# Editing a minibinder against a bacterial histidine kinase domain protein

The target is a bacterial signal transduction histidine kinase dimerisation/phosphoacceptor domain-containing protein.

Target sequence: MKDMEVPRIGMEIRELVHSLNNKMMVIVGRTELALYTGRCGEDILKEVLATSKEVLGLIKKLGQLGRKLSEQEGRNGGSSGRIEGSVGQEDNCGGGVGEA

Starting minibinder: PSLFEILKRAIAQAKAAERLIKLLINKADGKNPKIVRELREALKEARAALNELADEINERFEKKRRRS

Co-folded model of the target and the binder:
């Protein structure tokens, strides 16, 4: 069975990137306005902080999805092939002896 | 666009935003120290997360062979 999560992870990544881009536009706009006007008060800092925390969360989720993709590659290549008894290896010191 | 291009653009945009936040923090120097500290902490965590994301992208999408 190929219950592959790769297409779903890809869709989640695209969704998170879209959200990330939107929030970064808010940060950039607020920050550029504050720098341009010279008005860098508590309200602007709080807004940038709150949005930055949201961006951090999105970046962490993207990292988690990236790691899931790496796991899917490994699982695609091998994890389901672990039949552990496919060779009848007996585990003990002699487990590998009859393998050859 | 590919997932690689989407992620690479997102990292570049996040770095641009980070640079602007650093400028904002410098502008706020000595004012609102609690908020500035929280911003510095968020930036530190964001850099770590961005580095991890960049490593995942490099590992997954570039598969570079080392030519020594």
């Amino acid at each position: 069975m190929k219950d592959m999560e790769v297409p779903r992870i890809g869709m989640e990544i695209r969704e998170l990137v879209h959200s990330l881009n939107n929030k970064m536009m808010v940060i950039v706009g607020r920050t550029e306005l504050a720098l341009y006007t010279g008005r860098c008060g508590e309200d602007i800092l709080k807004e940038v902080l709150a949005t930055s925390k949201e961006v951090l969360g999105l970046i962490k989720k993207l990292g988690q999805l990236g790691r899931k993709l790496s796991e899917q590659e490994g699982r695609n290549g091998g994890s389901s092939g672990r039949i552990e008894g496919s060779v009848g290896q007996e585990d003990n010191c002699g487990g590998g002896v009859g393998e050859a | 666009p590919s997932l690689f291009e989407i992620l690479k653009r997102a990292i570049a945009q996040a770095k641009a935003a980070e640079r602007l936040i650093k400028l904002l923090i410098n502008k706020a120097d000595g004012k609102n120290p609690k908020i500035v500290r929280e911003l510095r902490e968020a930036l530190k965590e964001a850099r770590a997360a961005l580095n991890e994301l960049a490593d995942e992208i490099n590992e997954r999408f570039e598969k570079k062979r080392r030519r020594s």

Every structure and outcome here is a computational prediction, not a laboratory measurement.

## Round 1

The predicted effect of p.Ala14His/p.Ala17Lys/p.Ile35Trp/p.Glu38Trp on target engagement is a large reduction. In the parent sequence, both alanines lie by target Met24, Ile35 rests on target Glu42, Leu45 and Lys46, and Glu38 pairs with target Lys53. The variant cannot be placed reliably; added bulk and the missing acid are both suspects.

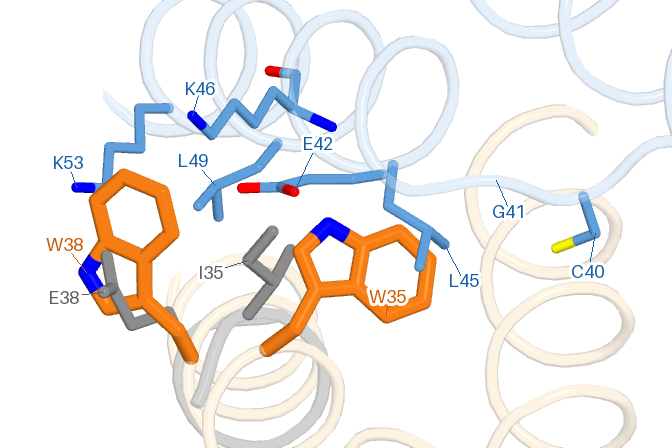
p.Ile35Trp/p.Glu38Trp overlaid on the earlier pose near target Leu45, Leu49 and Lys53, with old side chains gray, new ones orange and target residues blue. These views use one predicted model apiece and draw its polar contacts as dashes; the text goes by what most predictions agree on, which may be fewer bonds.

## Round 2

Following p.Leu7Arg/p.Leu20Phe/p.Ala42Asp/p.Leu53Ala, the binder is predicted to bind less tightly. Asp42 gains polar bonds to target Ser52 and Lys53, but Arg7 leaves target Ile13, Phe20 leaves Glu32 and Ala53 no longer reaches Leu62. The pose shifts, and the new bonds apparently cannot repay the lost packing.

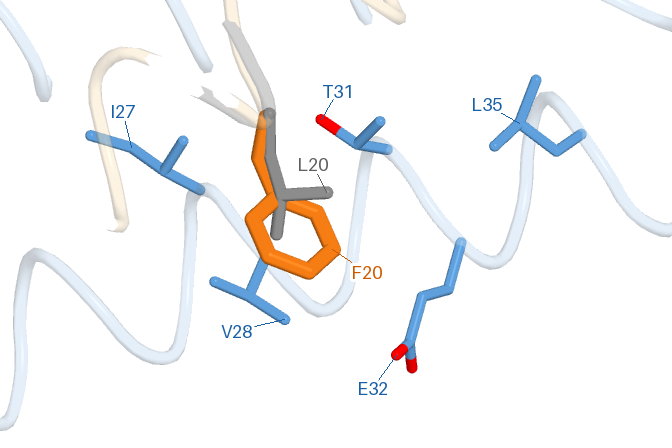
p.Leu20Phe beside target Val28, Thr31 and Glu32.

## Round 3

p.Ala14Pro/p.Leu23Phe/p.Lys27Met/p.Glu38Tyr is likely to be very detrimental to binding. Leu23 and Lys27 normally cover target Leu35, but now no credible complex emerges. Proline probably disrupts the binder's first helix, and Tyr38 cannot form the salt bridge to target Lys53.

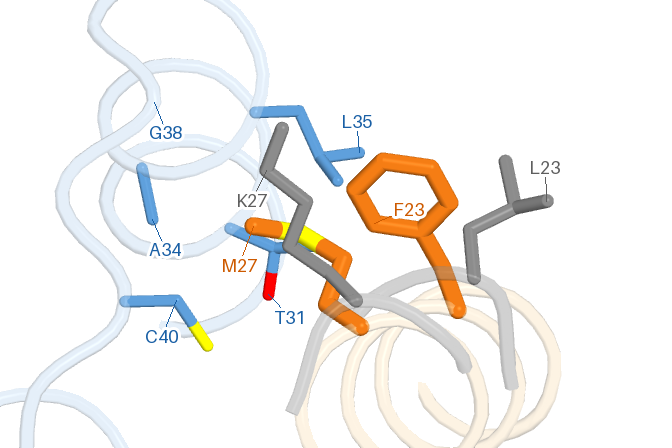
p.Leu23Phe/p.Lys27Met overlaid on the earlier pose near target Leu35, Gly38 and Cys40.

## Round 4

With p.Ile21Val/p.Leu24Ile/p.Leu39Ile/p.Leu50Gln, predicted binding deteriorates. Val21 and Gln50 keep their partners and Ile39 adds target Leu45, but Ile24 trades target Cys40 and Leu45 for Arg30. Binder Pro1 also loses its backbone hydrogen bond to target Arg14. Side-chain shape seems to matter along with hydrophobicity.

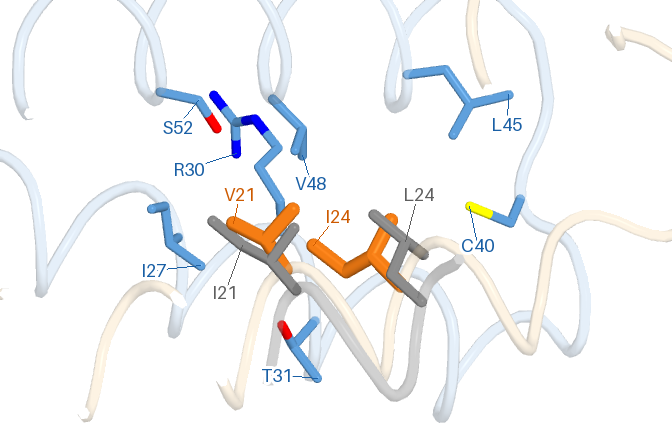
p.Ile21Val/p.Leu24Ile among target Ile27, Thr31, Leu45 and Val48.

## Round 5

Should p.Asn32Lys/p.Ile35Trp/p.Glu38Trp/p.Leu39Asn be adopted, the target is expected to be held far more weakly. These positions cover the target helix from Glu42 to Lys53, and the pose becomes uncertain. The tryptophans may crowd it, while Asn39 would put a polar amide against target Val48 and Leu49.

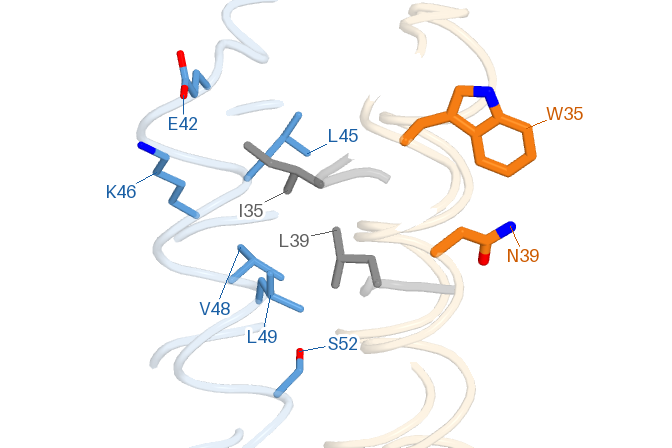
p.Ile35Trp/p.Leu39Asn overlaid on the earlier pose near target Leu45, Val48 and Leu49.

## Round 6

For p.Asn32Leu, modelled engagement is greatly reduced. Both side chains touch target Glu42 and Leu45, so contacts do not explain this. Perhaps leucine suits the loop between the binder's helices poorly.

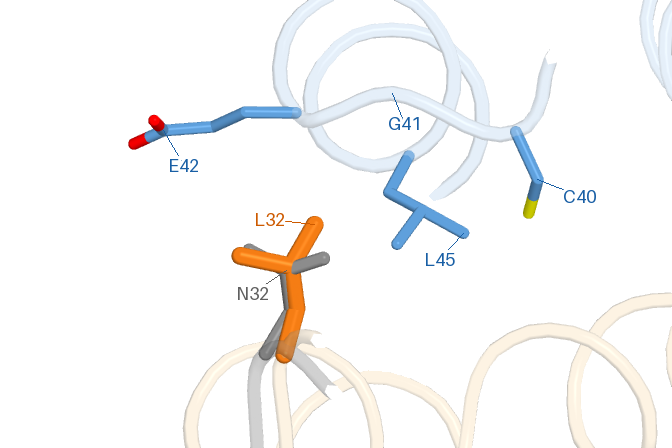
p.Asn32Leu near target Glu42 and Leu45, with the old binder overlaid on the new pose.

## Round 7

After p.Leu20Phe, the binder should, by prediction, bind about as tightly as the parent sequence. The ring keeps leucine's contacts with target Val28, Thr31 and Glu32, and binder Leu24 picks up target Ile44. Round 2's decline therefore probably involved its other edits. Leu20 stays.

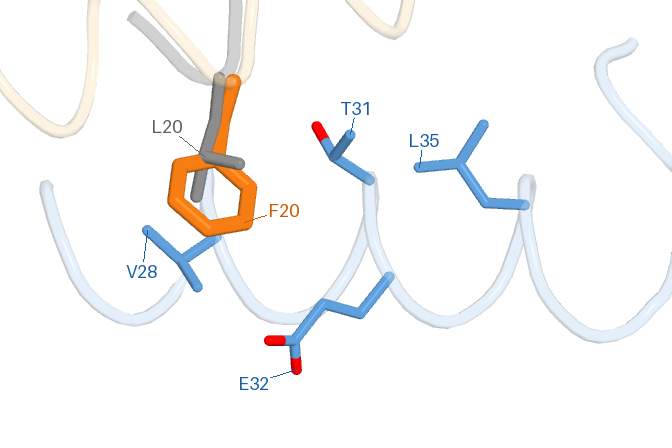
p.Leu20Phe against target Val28, Thr31 and Glu32.

## Round 8

p.Leu53Tyr is predicted to be strongly detrimental. Leucine meets target Leu62, whereas tyrosine leaves no dependable pose. Since alanine fell short in round 2, this site plausibly needs an intermediate size.

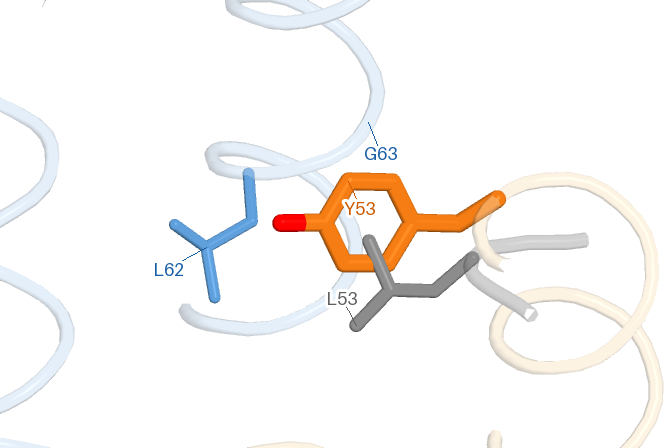
p.Leu53Tyr beside target Leu62 and Gly63.

## Round 9

With p.Gln13Asn, computed binding is essentially unchanged. The shorter amide still touches target Met24, suggesting that glutamine's extra length adds little. The parent sequence stands.

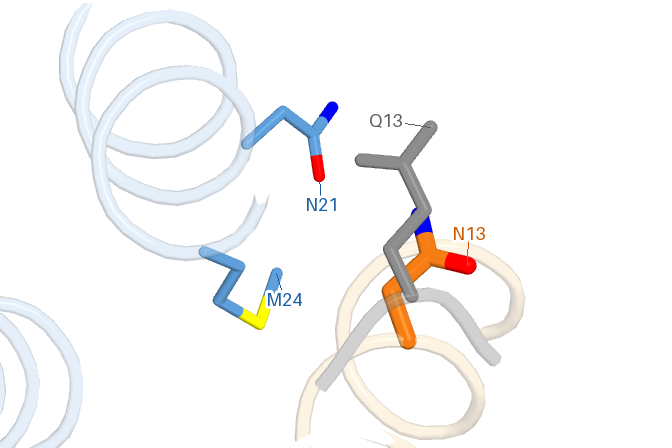
p.Gln13Asn near target Asn21 and Met24.

## Round 10

If p.Ala17Val is adopted, the target is predicted to be held more tightly. Valine keeps alanine's contact with target Met24 and also reaches Ile27, probably filling a small hydrophobic gap. This variant becomes the parent sequence.

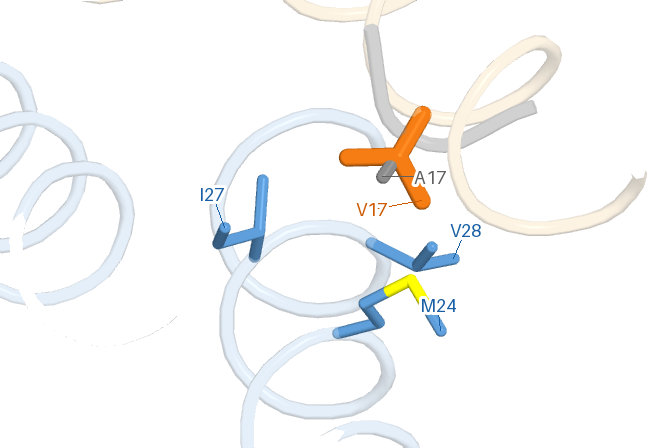
p.Ala17Val against target Met24, Ile27 and Val28.

## Round 11

The modelled effect of p.Leu3Ala is a sharp drop in engagement. Leucine spans target Gly10, Ile13 and Arg14; alanine retains only Arg14. Glycine leaves a hollow on a helix surface, and leucine presumably fills it to anchor the binder's N-terminus.

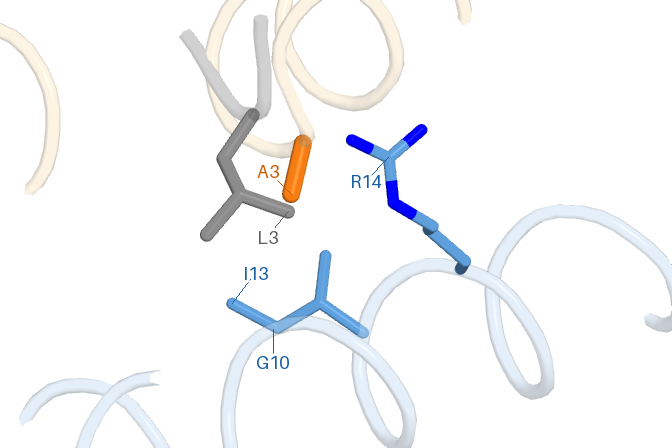
p.Leu3Ala by target Gly10, Ile13 and Arg14.

## Round 12

Following p.Ile35Leu/p.Val36Leu/p.Leu50Lys/p.Phe61Ile, much weaker binding is expected. Ile35 sat on target Leu45, Val36 grazed it, Leu50 met target Ile59, and Phe61 had no stable partner. No trustworthy pose remains. A charge beside Ile59 could be responsible, as could altered packing within the binder.

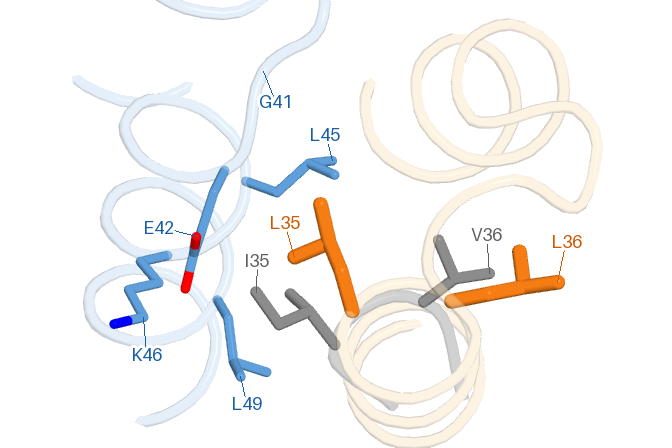
p.Ile35Leu/p.Val36Leu overlaid on the earlier pose near target Glu42, Leu45 and Lys46.

## Round 13

p.Leu7Val/p.Gln13Trp/p.Asn32Ala/p.Glu45Arg is likely detrimental to binding. Trp13 spreads over target Asn21, Met24 and Met25, but Val7 loses Leu62 and only brushes Ile13, while Ala32 withdraws from Glu42 and Leu45. Arg45 keeps target Leu56 but forfeits the salt bridge to Lys60. These losses seem to outweigh the ring's gain.

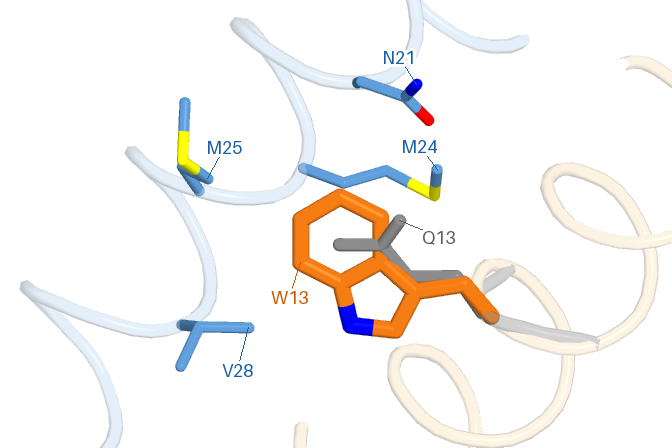
p.Gln13Trp near target Asn21, Met24 and Met25, with the old binder overlaid on the new pose.

## Round 14

With p.Arg60Met, predicted binding holds roughly steady. Methionine still lies on target Leu69 but cannot pair with Glu73, so this peripheral salt bridge looks dispensable. Arg60 is retained.

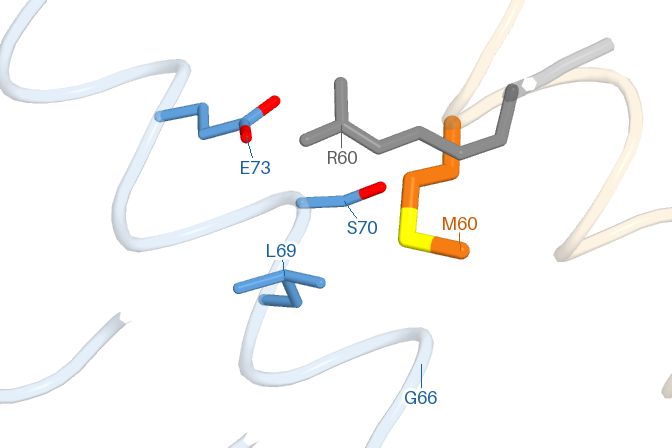
p.Arg60Met beside target Leu69 and Glu73.

## Round 15

Should p.Val17Tyr be adopted, the modelled hold on the target weakens greatly. Tyrosine keeps target Met24 but exchanges Ile27 for Val28, and binder Ile21 loses target Val48. The space that suits valine appears too small for a ring.

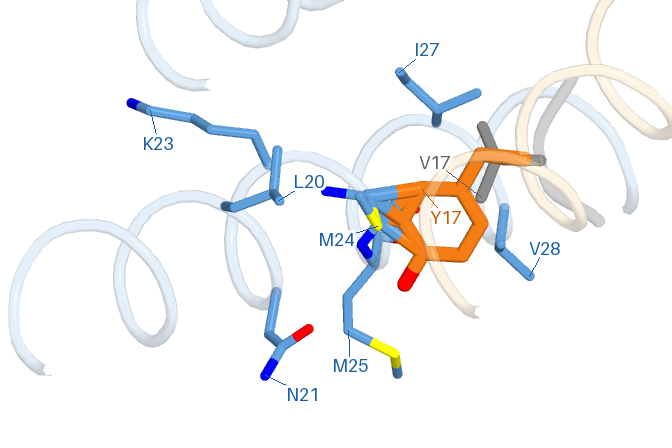
p.Val17Tyr among target Met24, Ile27 and Val28.

## Round 16

For p.Asn32His, predicted engagement is comparable to the parent sequence, which stays. Histidine touches target Glu42 and Leu45, as asparagine and leucine do. The contrast with leucine suggests that this loop prefers a hydrogen-bonding side chain.

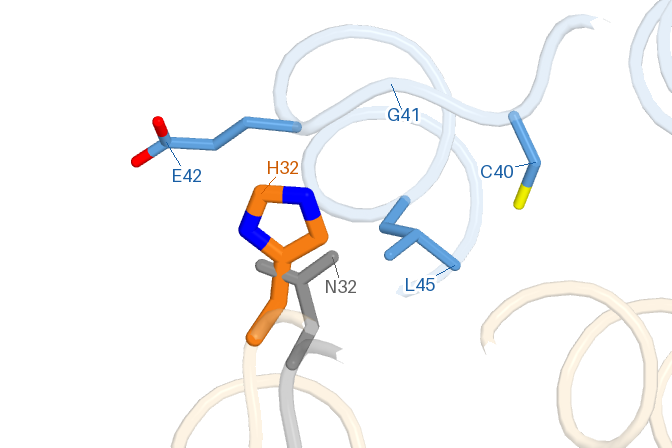
p.Asn32His near target Glu42 and Leu45.

## Round 17

After p.Ile21Leu/p.Asn32His/p.Leu43Thr/p.Ala46Ile, the binder is predicted to bind more tightly. Ala46 only grazed target Leu56, whereas Ile46 settles against both Ser52 and Leu56. Leu21 keeps target Ile27 but loses Val48, His32 keeps its partners, and position 43 remains without steady contact. Ile46 is the plausible contributor, though it is not tested alone. All four edits enter the parent sequence.

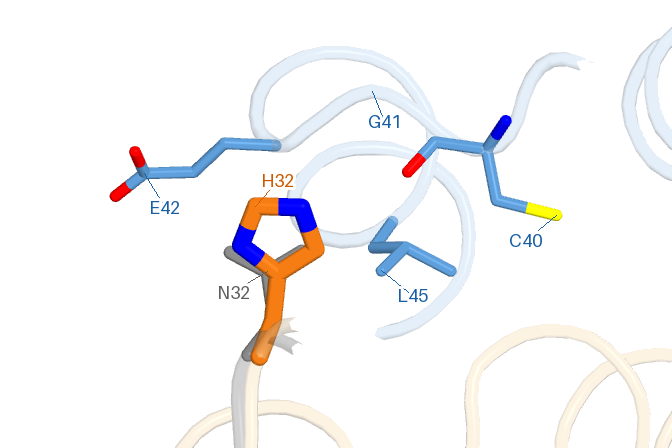
p.Asn32His by target Glu42 and Leu45, with the old binder overlaid on the new pose.

## Round 18

p.Leu23Ile/p.Ala49Lys/p.Leu53Ile/p.Glu56Leu is expected to be detrimental to binding. Ile23 keeps target Leu35, but Ile53 moves from Leu62 to Ile59 and Gly63, and Leu56 from Arg67 to Gly66. Lys49 adds contact with target Lys60. Like charges meeting there, or the uncovering of Leu62, may explain the decline.

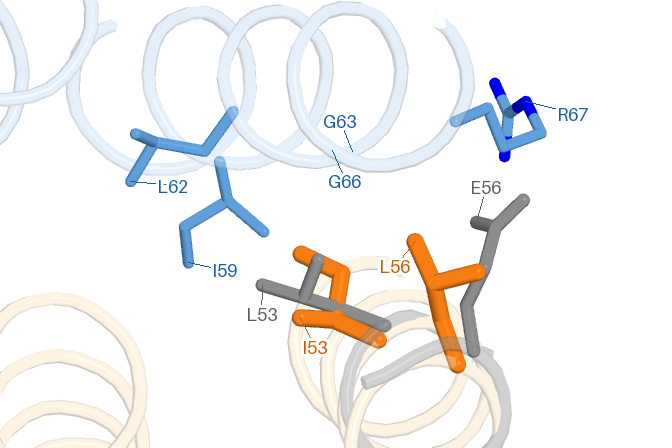
p.Leu53Ile/p.Glu56Leu near target Leu62, Gly66 and Arg67, with the old binder overlaid on the new pose.

## Round 19

With p.Leu3His/p.Leu23Tyr/p.Ile35His/p.Leu50Ala, computed binding deteriorates severely. His3 abandons target Ile13 and Arg14, and Ala50 scarcely reaches Ile59. His35 keeps its partners and Tyr23 adds target Thr31. Elsewhere, binder Gln13 gains a hydrogen bond to target Asn21, but the bonds to target Arg14 and Lys53 disappear. Given round 11, losing Leu3 is a reasonable suspect.

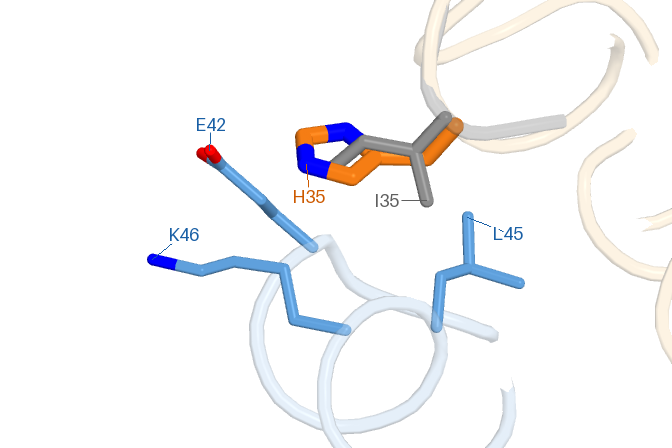
p.Ile35His against target Glu42, Leu45 and Lys46, with the old binder overlaid on the new pose.

## What the target wants

The best design comes from round 17 and carries p.Ala17Val/p.Ile21Leu/p.Asn32His/p.Leu43Thr/p.Ala46Ile. Its interface is confidently modelled, and its predicted binding is far better than the starting design's.

Final sequence: PSLFEILKRAIAQAKAVERLLKLLINKADGKHPKIVRELREATKEIRAALNELADEINERFEKKRRRS

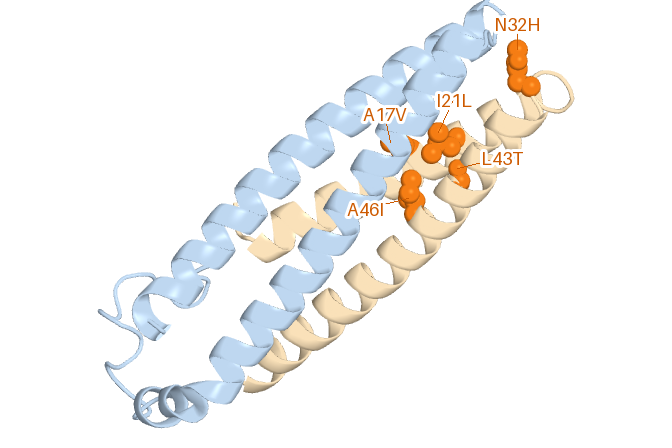
The final complex, with the target pale blue, the binder pale orange and side chains that differ from the start as orange spheres.

The predictions favor closely sized aliphatic side chains along both binder helices. The clearest cases are Leu3 over target Gly10 and Ile13, Val17 against target Met24 and Ile27, and Leu53 on target Leu62. Combined edits also support binder Leu7, Leu24, Ile35, Leu39, Ile46 and Leu50, although less directly.

Among the binder's polar positions, the loop at 32 accepts asparagine or histidine. Glu38 and Glu45, which face target lysines in the starting design, seem worth keeping, though neither is tested alone. There is latitude for asparagine at 13, phenylalanine at 20 and methionine at 60.

The predictions argue against shortening Leu3, placing tyrosine at 17 or 53, and putting leucine at 32. Proline within a helix, paired tryptophans at 35 and 38, and polar replacements on the hydrophobic face also appear only in poorer variants.